# Shaping a minibinder against a DUF4304 protein

This site on the DUF4304 domain-containing protein from Bacillales poses a mixed chemical problem. Aromatic rings and methionines lie among charged and polar side chains, so a binder has to cover greasy surface while compensating the polar groups it strips of water.

Target sequence: MSLEREAMIVSLKNVVIPALREKGFKGSFPHFYRKTEERADLLMFQFSLWGGVVYIEISKCPPEGFTSISGEFRPPNKMKVYNIGNPSYGWHRHRLGGHDKVMFEFNEDTTNEVALQIKESMKEAEEWWESYPNWWK

The starting design, a 67-residue minibinder with three helices: MLEDFIKGMSIENASKEDAVQQFAVYIGNGLLEVALKAKRGDINEKQVLEMLQDLVEYYEEFKEKYN

Co-folded model of the target and the binder:
């Protein structure tokens, strides 16, 4: 585990996670969910194998949860973004970062700056959750 | 490097289905990172091959662990 990655996690927990909580998200790093009457919104963080990059990926699912191809039912608090996306149901996932940047690059000196950029990308996430079709209907 | 990668997965591998799904995300994001960095000139051809080799090693170790 690199010091750079640990610093990025600290910055995410200080800057981004409080913003998620304010928006009604529950869960624990790196997986978060927010249930409404209409849907369950899902968000996850994933670090690069080679360090210096973090991905934020989002999805959504039925408000009551989802039963996978294997027959396992998961309520929203047990759903992960990676549980959605296969040939039977479609991909229904979105990676944050706008048109040209689909990964957030950081180093030990920029983690707070990058966390602020990630916080700002929550506007992109809210737009996607609102506009993307509820694929289960 | 692969041990660190697999170690990073360990908390998320509650079931074989979850492990496979998380693996697919790691591979997809890894390929994306290689492609974007190469396109920008941030990594050279030798670095691209090394990173692809890392992904192959990850795949092989994953297969052995979760066959």
């Amino acid at each position: 585990m690199s010091l750079e990655r640990e610093a990025m996690i600290v910055s995410l927990k200080n800057v981004v996670i409080p913003a998620l909580r304010e928006k009604g998200f529950k869960g624990s790093f790196p997986h978060f969910y927010r249930k409404t009457e209409e849907r369950a919104d899902l968000l996850m963080f994933q670090f690069s194998l080679w360090g210096g990059v973090v991905y934020i990926e989002i999805s959504k699912c039925p408000p009551e949860g989802f039963t996978s191809i294997s027959g396992e039912f998961r309520p929203p608090n047990k759903m992960k973004v990676y549980n959605i996306g296969n040939p039977s149901y479609g991909w229904h996932r979105h990676r944050l970062g706008g048109h040209d940047k689909v990964m957030f690059e950081f180093n030990e000196d920029t983690t707070n700056e990058v966390a602020l950029q990630i916080k700002e990308s929550m506007k992109e996430a809210e737009e996607w959750w609102e506009s993307y079709p509820n694929w289960w209907k | 490097m692969l041990e660190d990668f697999i170690k990073g997965m360990s908390i998320e591998n509650a079931s074989k289905e979850d492990a496979v799904q998380q693996f697919a995300v790691y591979i997809g994001n890894g390929l994306l990172e290689v492609a974007l960095k190469a396109k920008r000139g941030d990594i050279n051809e030798k670095q691209v091959l090394e990173m692809l080799q890392d992904l192959v090693e990850y795949y092989e170790e994953f297969k052995e662990k979760y066959n």

All structures and binding effects here are computed, not measured, and may be mistaken.

The binder's second helix makes most of the initial contacts, running from target R74 and Y82 to target M103 and E105, while its third helix rests against target W50. Each round tests substitutions against the baseline, the best design so far.

## Round 1: D18I + Y26F + L32I

Modeling suggests that, with D18I + Y26F + L32I, the binder loses affinity, so the baseline stands. All three lie in helix 2. D18 forms a salt bridge with target R74, hydrogen-bonds to N83 and touches Y82, whereas isoleucine merely leans on R74. The ring at 26 shifts from target Q46 to L49, and I32 largely withdraws from target R95 and V102. Losing the charge pair is a plausible cost, though the effects cannot be separated.

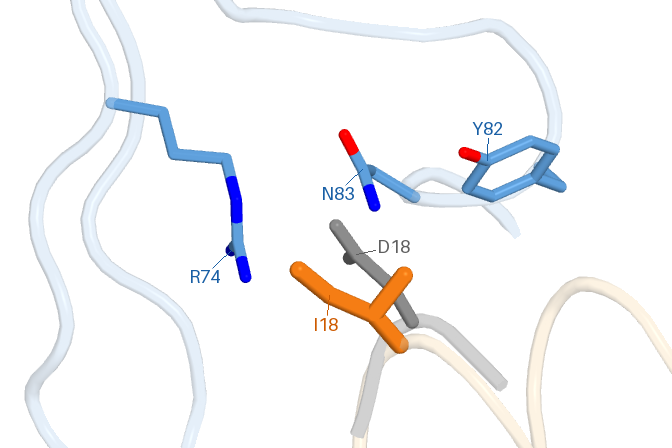
D18I beside target R74, Y82 and N83, with the old side chain gray, the new one orange and target residues blue. Dashes in these pictures mark polar contacts in a single prediction; the text follows the consensus of the predictions, so the two can differ.

## Round 2: E33D + K37E + R40A

There is reason to expect that E33D + K37E + R40A makes binding much weaker, and the set is dropped. The shorter D33 picks up target R95 but loses S48, W50 and V53. Farther along helix 2, A40 gives up the salt bridge to target E105, while E37 puts a negative charge near that same carboxylate, probably turning attraction into repulsion.

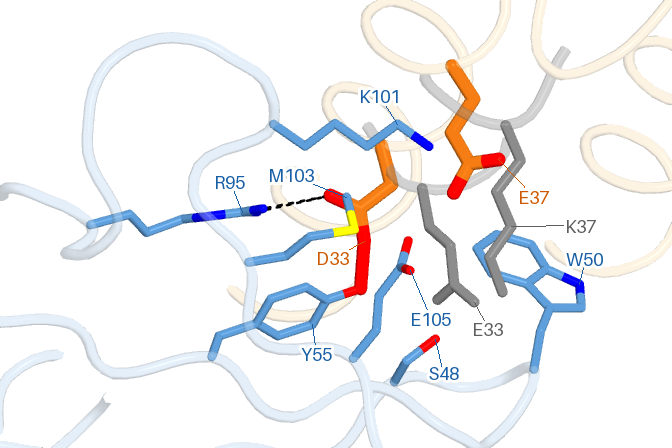
E33D and K37E with target S48, W50, Y55, R95 and E105.

## Round 3: G8S

Of the baseline and the G8S variant, the better predicted binder is the variant, which becomes the baseline. This glycine in helix 1 has no lasting target contact, and serine only grazes target R5 and P30. Its neighbors gain more: binder D4 pairs with target R5, and binder M9 meets target P30 and makes a backbone hydrogen bond to H31. Serine is less flexible than glycine and may help settle the helix.

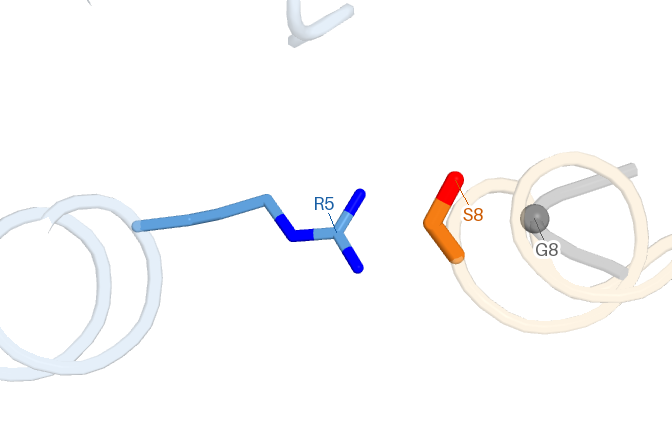
G8S near target R5.

## Round 4: G28D

The model indicates that G28D costs affinity, so glycine stays. Where glycine makes no steady contact from helix 2, aspartate touches target W91 and forms salt bridges with R93 and R95. Elsewhere, however, binder D4 and E17 lose their bridges to target R5 and R74. The added side chain may shift the binder, or cost more to dehydrate than it repays.

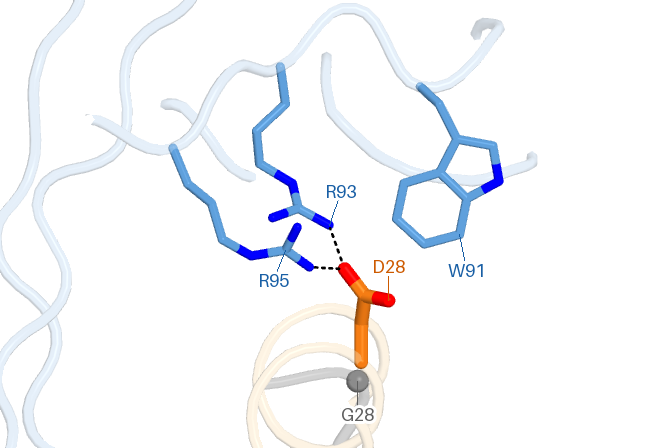
G28D with target W91, R93 and R95.

## Round 5: S10A + Q21L + G28D

S10A + Q21L + G28D is expected to weaken binding and is set aside. In the loop after helix 1, A10 loses serine's faint contact with target F29 and P30. In helix 2, L21 keeps target Y82 but cannot hydrogen-bond to N83. D28 again pairs with target R95, and again helix 1 loses contacts, which casts suspicion on the aspartate.

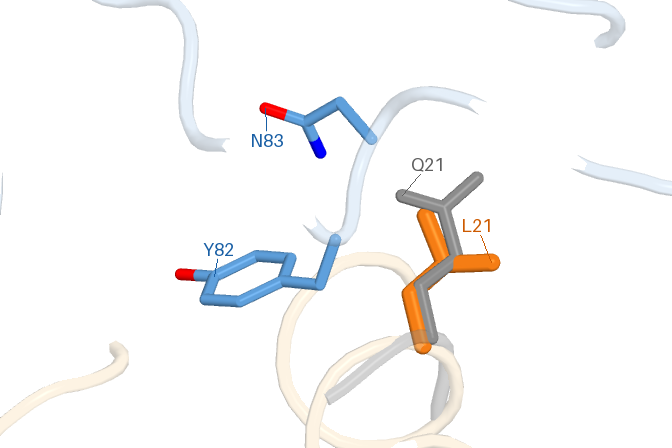
Q21L beside target Y82 and N83.

## Round 6: Q21L + Q22A + V25N

Between the baseline and Q21L + Q22A + V25N, the prediction favors the variant, and all three carry forward. Positions 21 and 22 still lie against target Y82. The conspicuous change is at 25, where valine's contact with that ring gives way to hydrogen bonds with target Q46, E57 and R93. An amide both donates and accepts hydrogen bonds, which probably suits this mixed polar cluster.

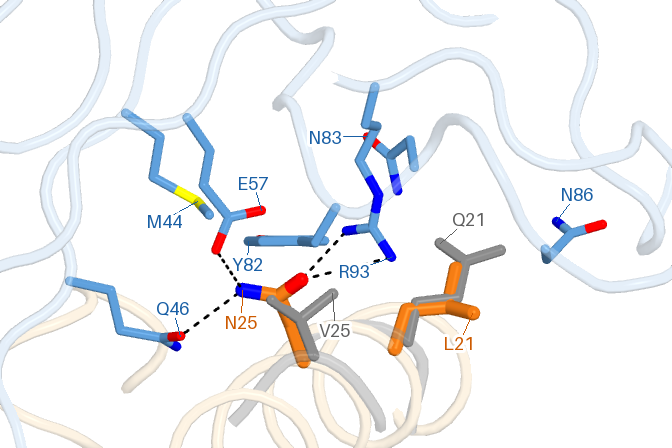
V25N and Q21L with target Q46, E57, Y82, N83 and R93.

## Round 7: S10A

Modeling suggests that the binder retains about the same affinity with S10A, so the baseline keeps serine. Serine skims target F29 and P30, and alanine skims P30 and H31. The hydroxyl seems dispensable, making S10A an unlikely cause of the loss in round 5.

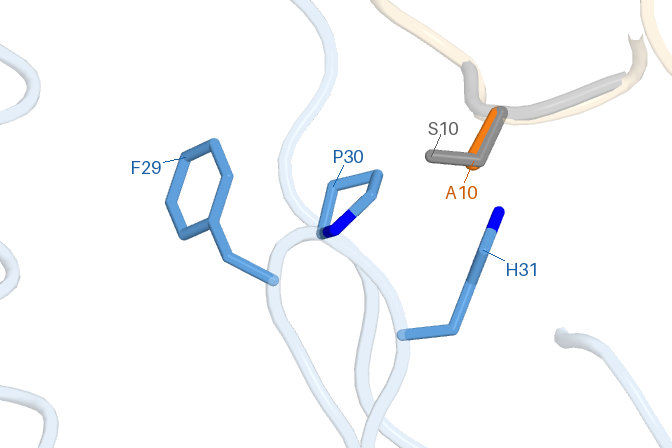
S10A near target F29, P30 and H31.

## Round 8: A22Q + N25V

There is reason to expect weaker binding from A22Q + N25V, and neither reversion is kept. Both restored side chains contact target Y82, but the hydrogen bonds of N25 vanish, as does the bond from binder N29 to target E57. Since L21 remains, it cannot alone explain round 6. The contacts point to N25, although A22 may contribute.

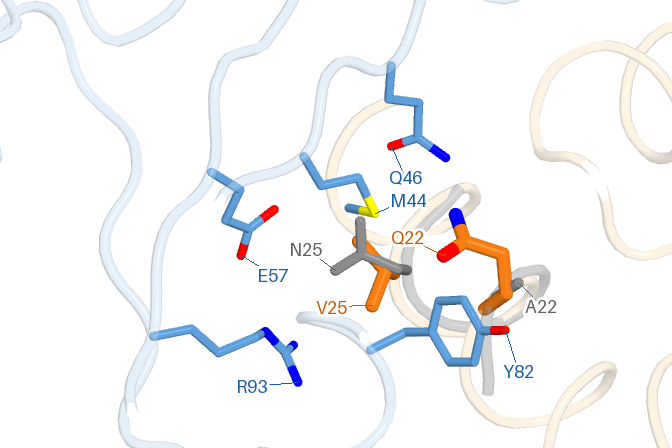
N25V and A22Q with target Q46, E57, Y82 and R93.

## Round 9: M9Y + N25K + R40E

Compared with M9Y + N25K + R40E, the baseline is by far the better predicted binder and stays. Y9 loses methionine's contact with target Y82. K25 pairs with target E57 and still bonds to Q46, but lysine cannot accept a hydrogen bond from R93. E40 forfeits the salt bridge to target E105. Any of these could contribute.

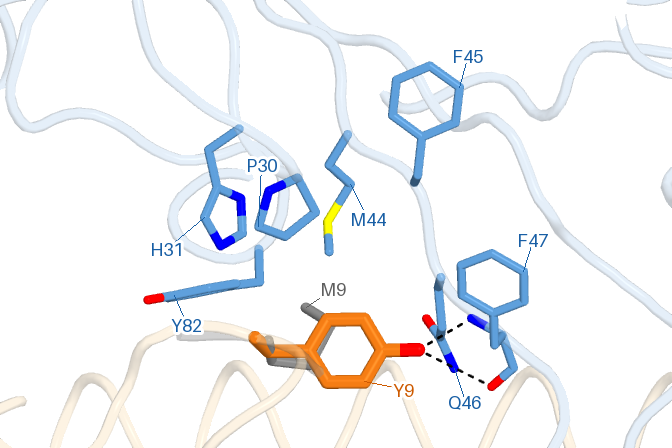
M9Y with target H31, M44, Q46 and Y82.

## Round 10: S10F

With S10F, the binder loses modeled affinity, so serine remains. Phenylalanine settles against target F29 and P30, which serine hardly reaches. The contacts do not explain the loss.

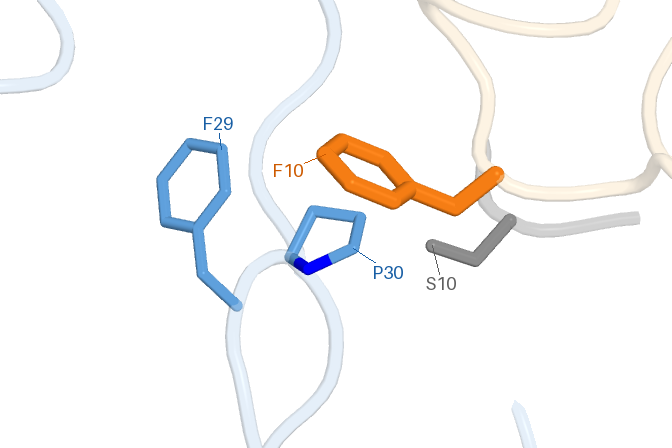
S10F beside target F29 and P30.

## Round 11: D18R

D18R is expected to make binding far weaker and is discarded. Aspartate's salt bridge to target R74 goes, along with its contacts to Y82 and N83. Arginine finds the backbone of target K78 but brings positive charge close to R74 and K80, and repulsion probably outweighs that hydrogen bond.

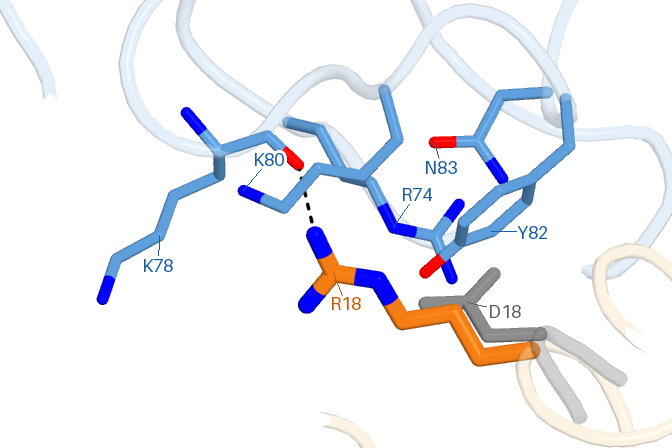
D18R with target R74, K78, K80, Y82 and N83.

## Round 12: E17R + E33R

Of the baseline and E17R + E33R, the baseline is predicted to bind far better and is retained. In it, binder E17 hydrogen-bonds to target S70, while binder E33 bonds to target S48 and nestles against W50, V53 and M103. The variant cannot be placed reliably on the target, so its contacts are unknown. Reversed charge and extra bulk are both plausible causes.

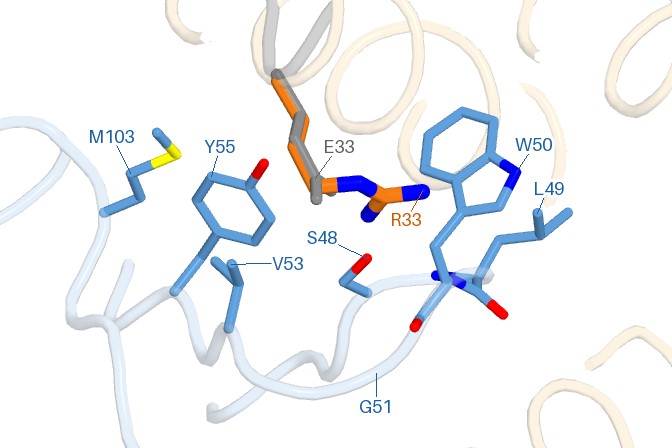
E33R, with the variant overlaid on the baseline's pose, near target S48, W50, V53, Y55 and M103.

## Round 13: M9Y

Modeling suggests that M9Y alone lowers affinity, so methionine stays. Tyrosine keeps target H31 and Q46 and adds a hydrogen bond to the backbone of F47, but loses M44 and Y82. Flexible methionine may fit this surface better than a rigid ring. The larger drop in round 9 implies that N25K, R40E or both also hurt.

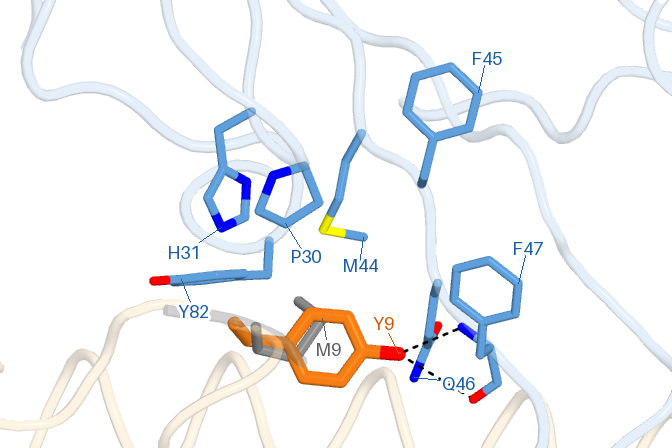
M9Y with target H31, M44, Q46, F47 and Y82.

## Round 14: S8E + M51I

There is reason to expect much weaker binding with S8E + M51I, and the pair is dropped. E8 turns a glancing contact with target R5 into a salt bridge. In helix 3, I51 still touches target W50, but binder D54 no longer rests against that ring. Branched isoleucine may disturb the fit, though the contacts hardly account for so large a loss.

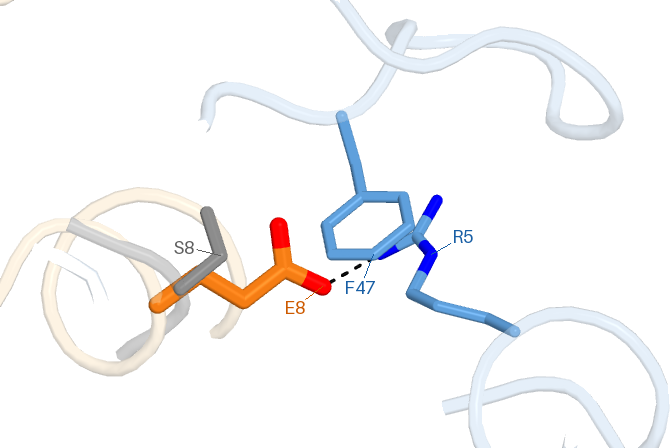
S8E near target R5 and F47.

## Round 15: S15P + Y26F

Between the baseline and S15P + Y26F, the better predicted binder is the variant, which takes over. F26 keeps tyrosine's contacts with target Q46 and L49 and adds a backbone hydrogen bond to Q46. P15, like serine, only brushes target R74, but nearby binder E17 gains target I69 and regains its bridge to R74, while binder D18 loses target N83. Proline may stiffen the loop entering helix 2, although neither substitution is tested alone.

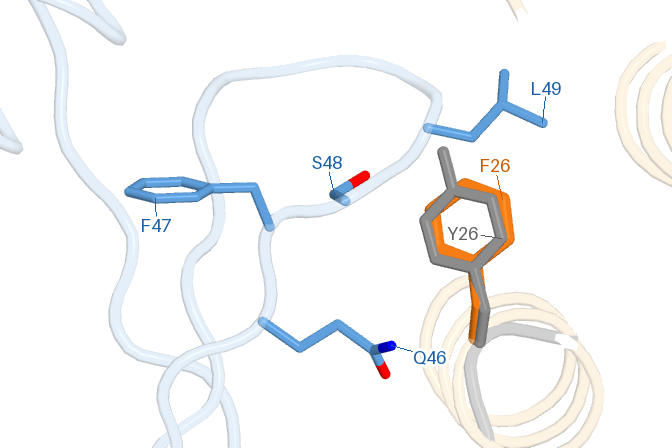
Y26F with target Q46, F47, S48 and L49.

## Round 16: L36W

Modeled affinity is about unchanged with L36W, so leucine stays. Leucine, late in helix 2, contacts target M103, and tryptophan extends to D100 and V102 as well. The extra coverage brings no evident benefit.

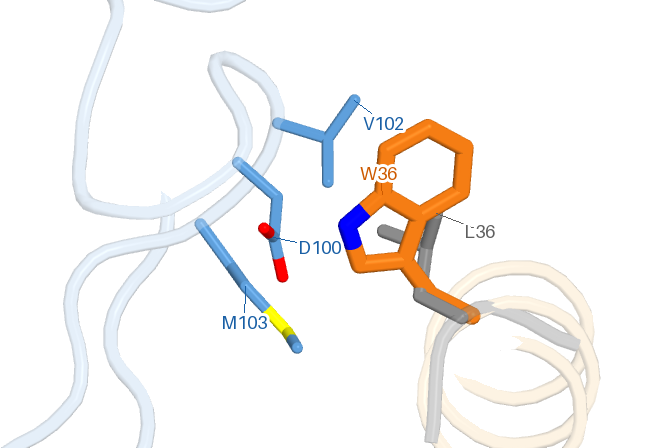
L36W beside target D100, V102 and M103.

## The resulting design

The best design overall carries G8S + S15P + Q21L + Q22A + V25N + Y26F. It is predicted to bind far better than the start, with a confidently modeled interface.

Final sequence: MLEDFIKSMSIENAPKEDAVLAFANFIGNGLLEVALKAKRGDINEKQVLEMLQDLVEYYEEFKEKYN

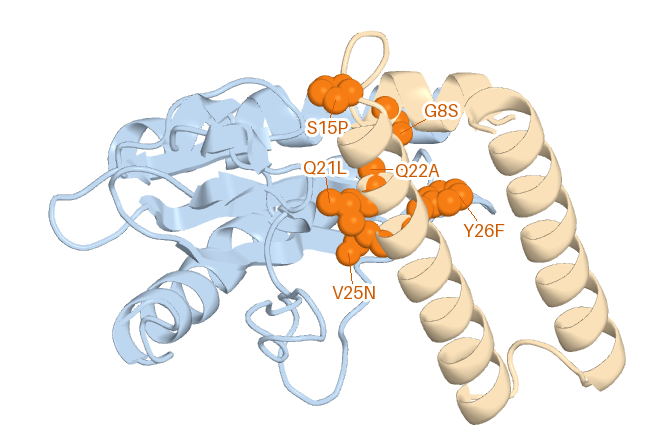
The final complex, with the target pale blue, the binder pale orange and side chains that differ from the start as orange spheres.

## What this target wants

The predictions favor a second helix with a polar center: asparagines at binder positions 25 and 29, bonding into target Q46, E57, R93 and R95. They also favor complementary ends, with acids at binder 17 and 18 facing target R74 and arginine at binder 40 facing target E105. Glutamate at binder 33 has the reach for target S48 and Y55.

Nonpolar contacts flank this network. Binder M9, L21 and A22 meet target Y82, binder F26 meets target L49, and binder V34, M51 and L55 meet target W50. Serine is favored at binder 8 and, together with F26, proline at 15.

On the binder, the predictions argue against arginine at 18, aspartate in place of G28, tyrosine at 9 and phenylalanine at 10. Less certainly, because they come in combinations, they disfavor shortening E33, reversing the charge at 17, 33, 37 or 40, and pairing S8E with M51I. A new salt bridge is no assurance of better predicted binding when existing contacts give way.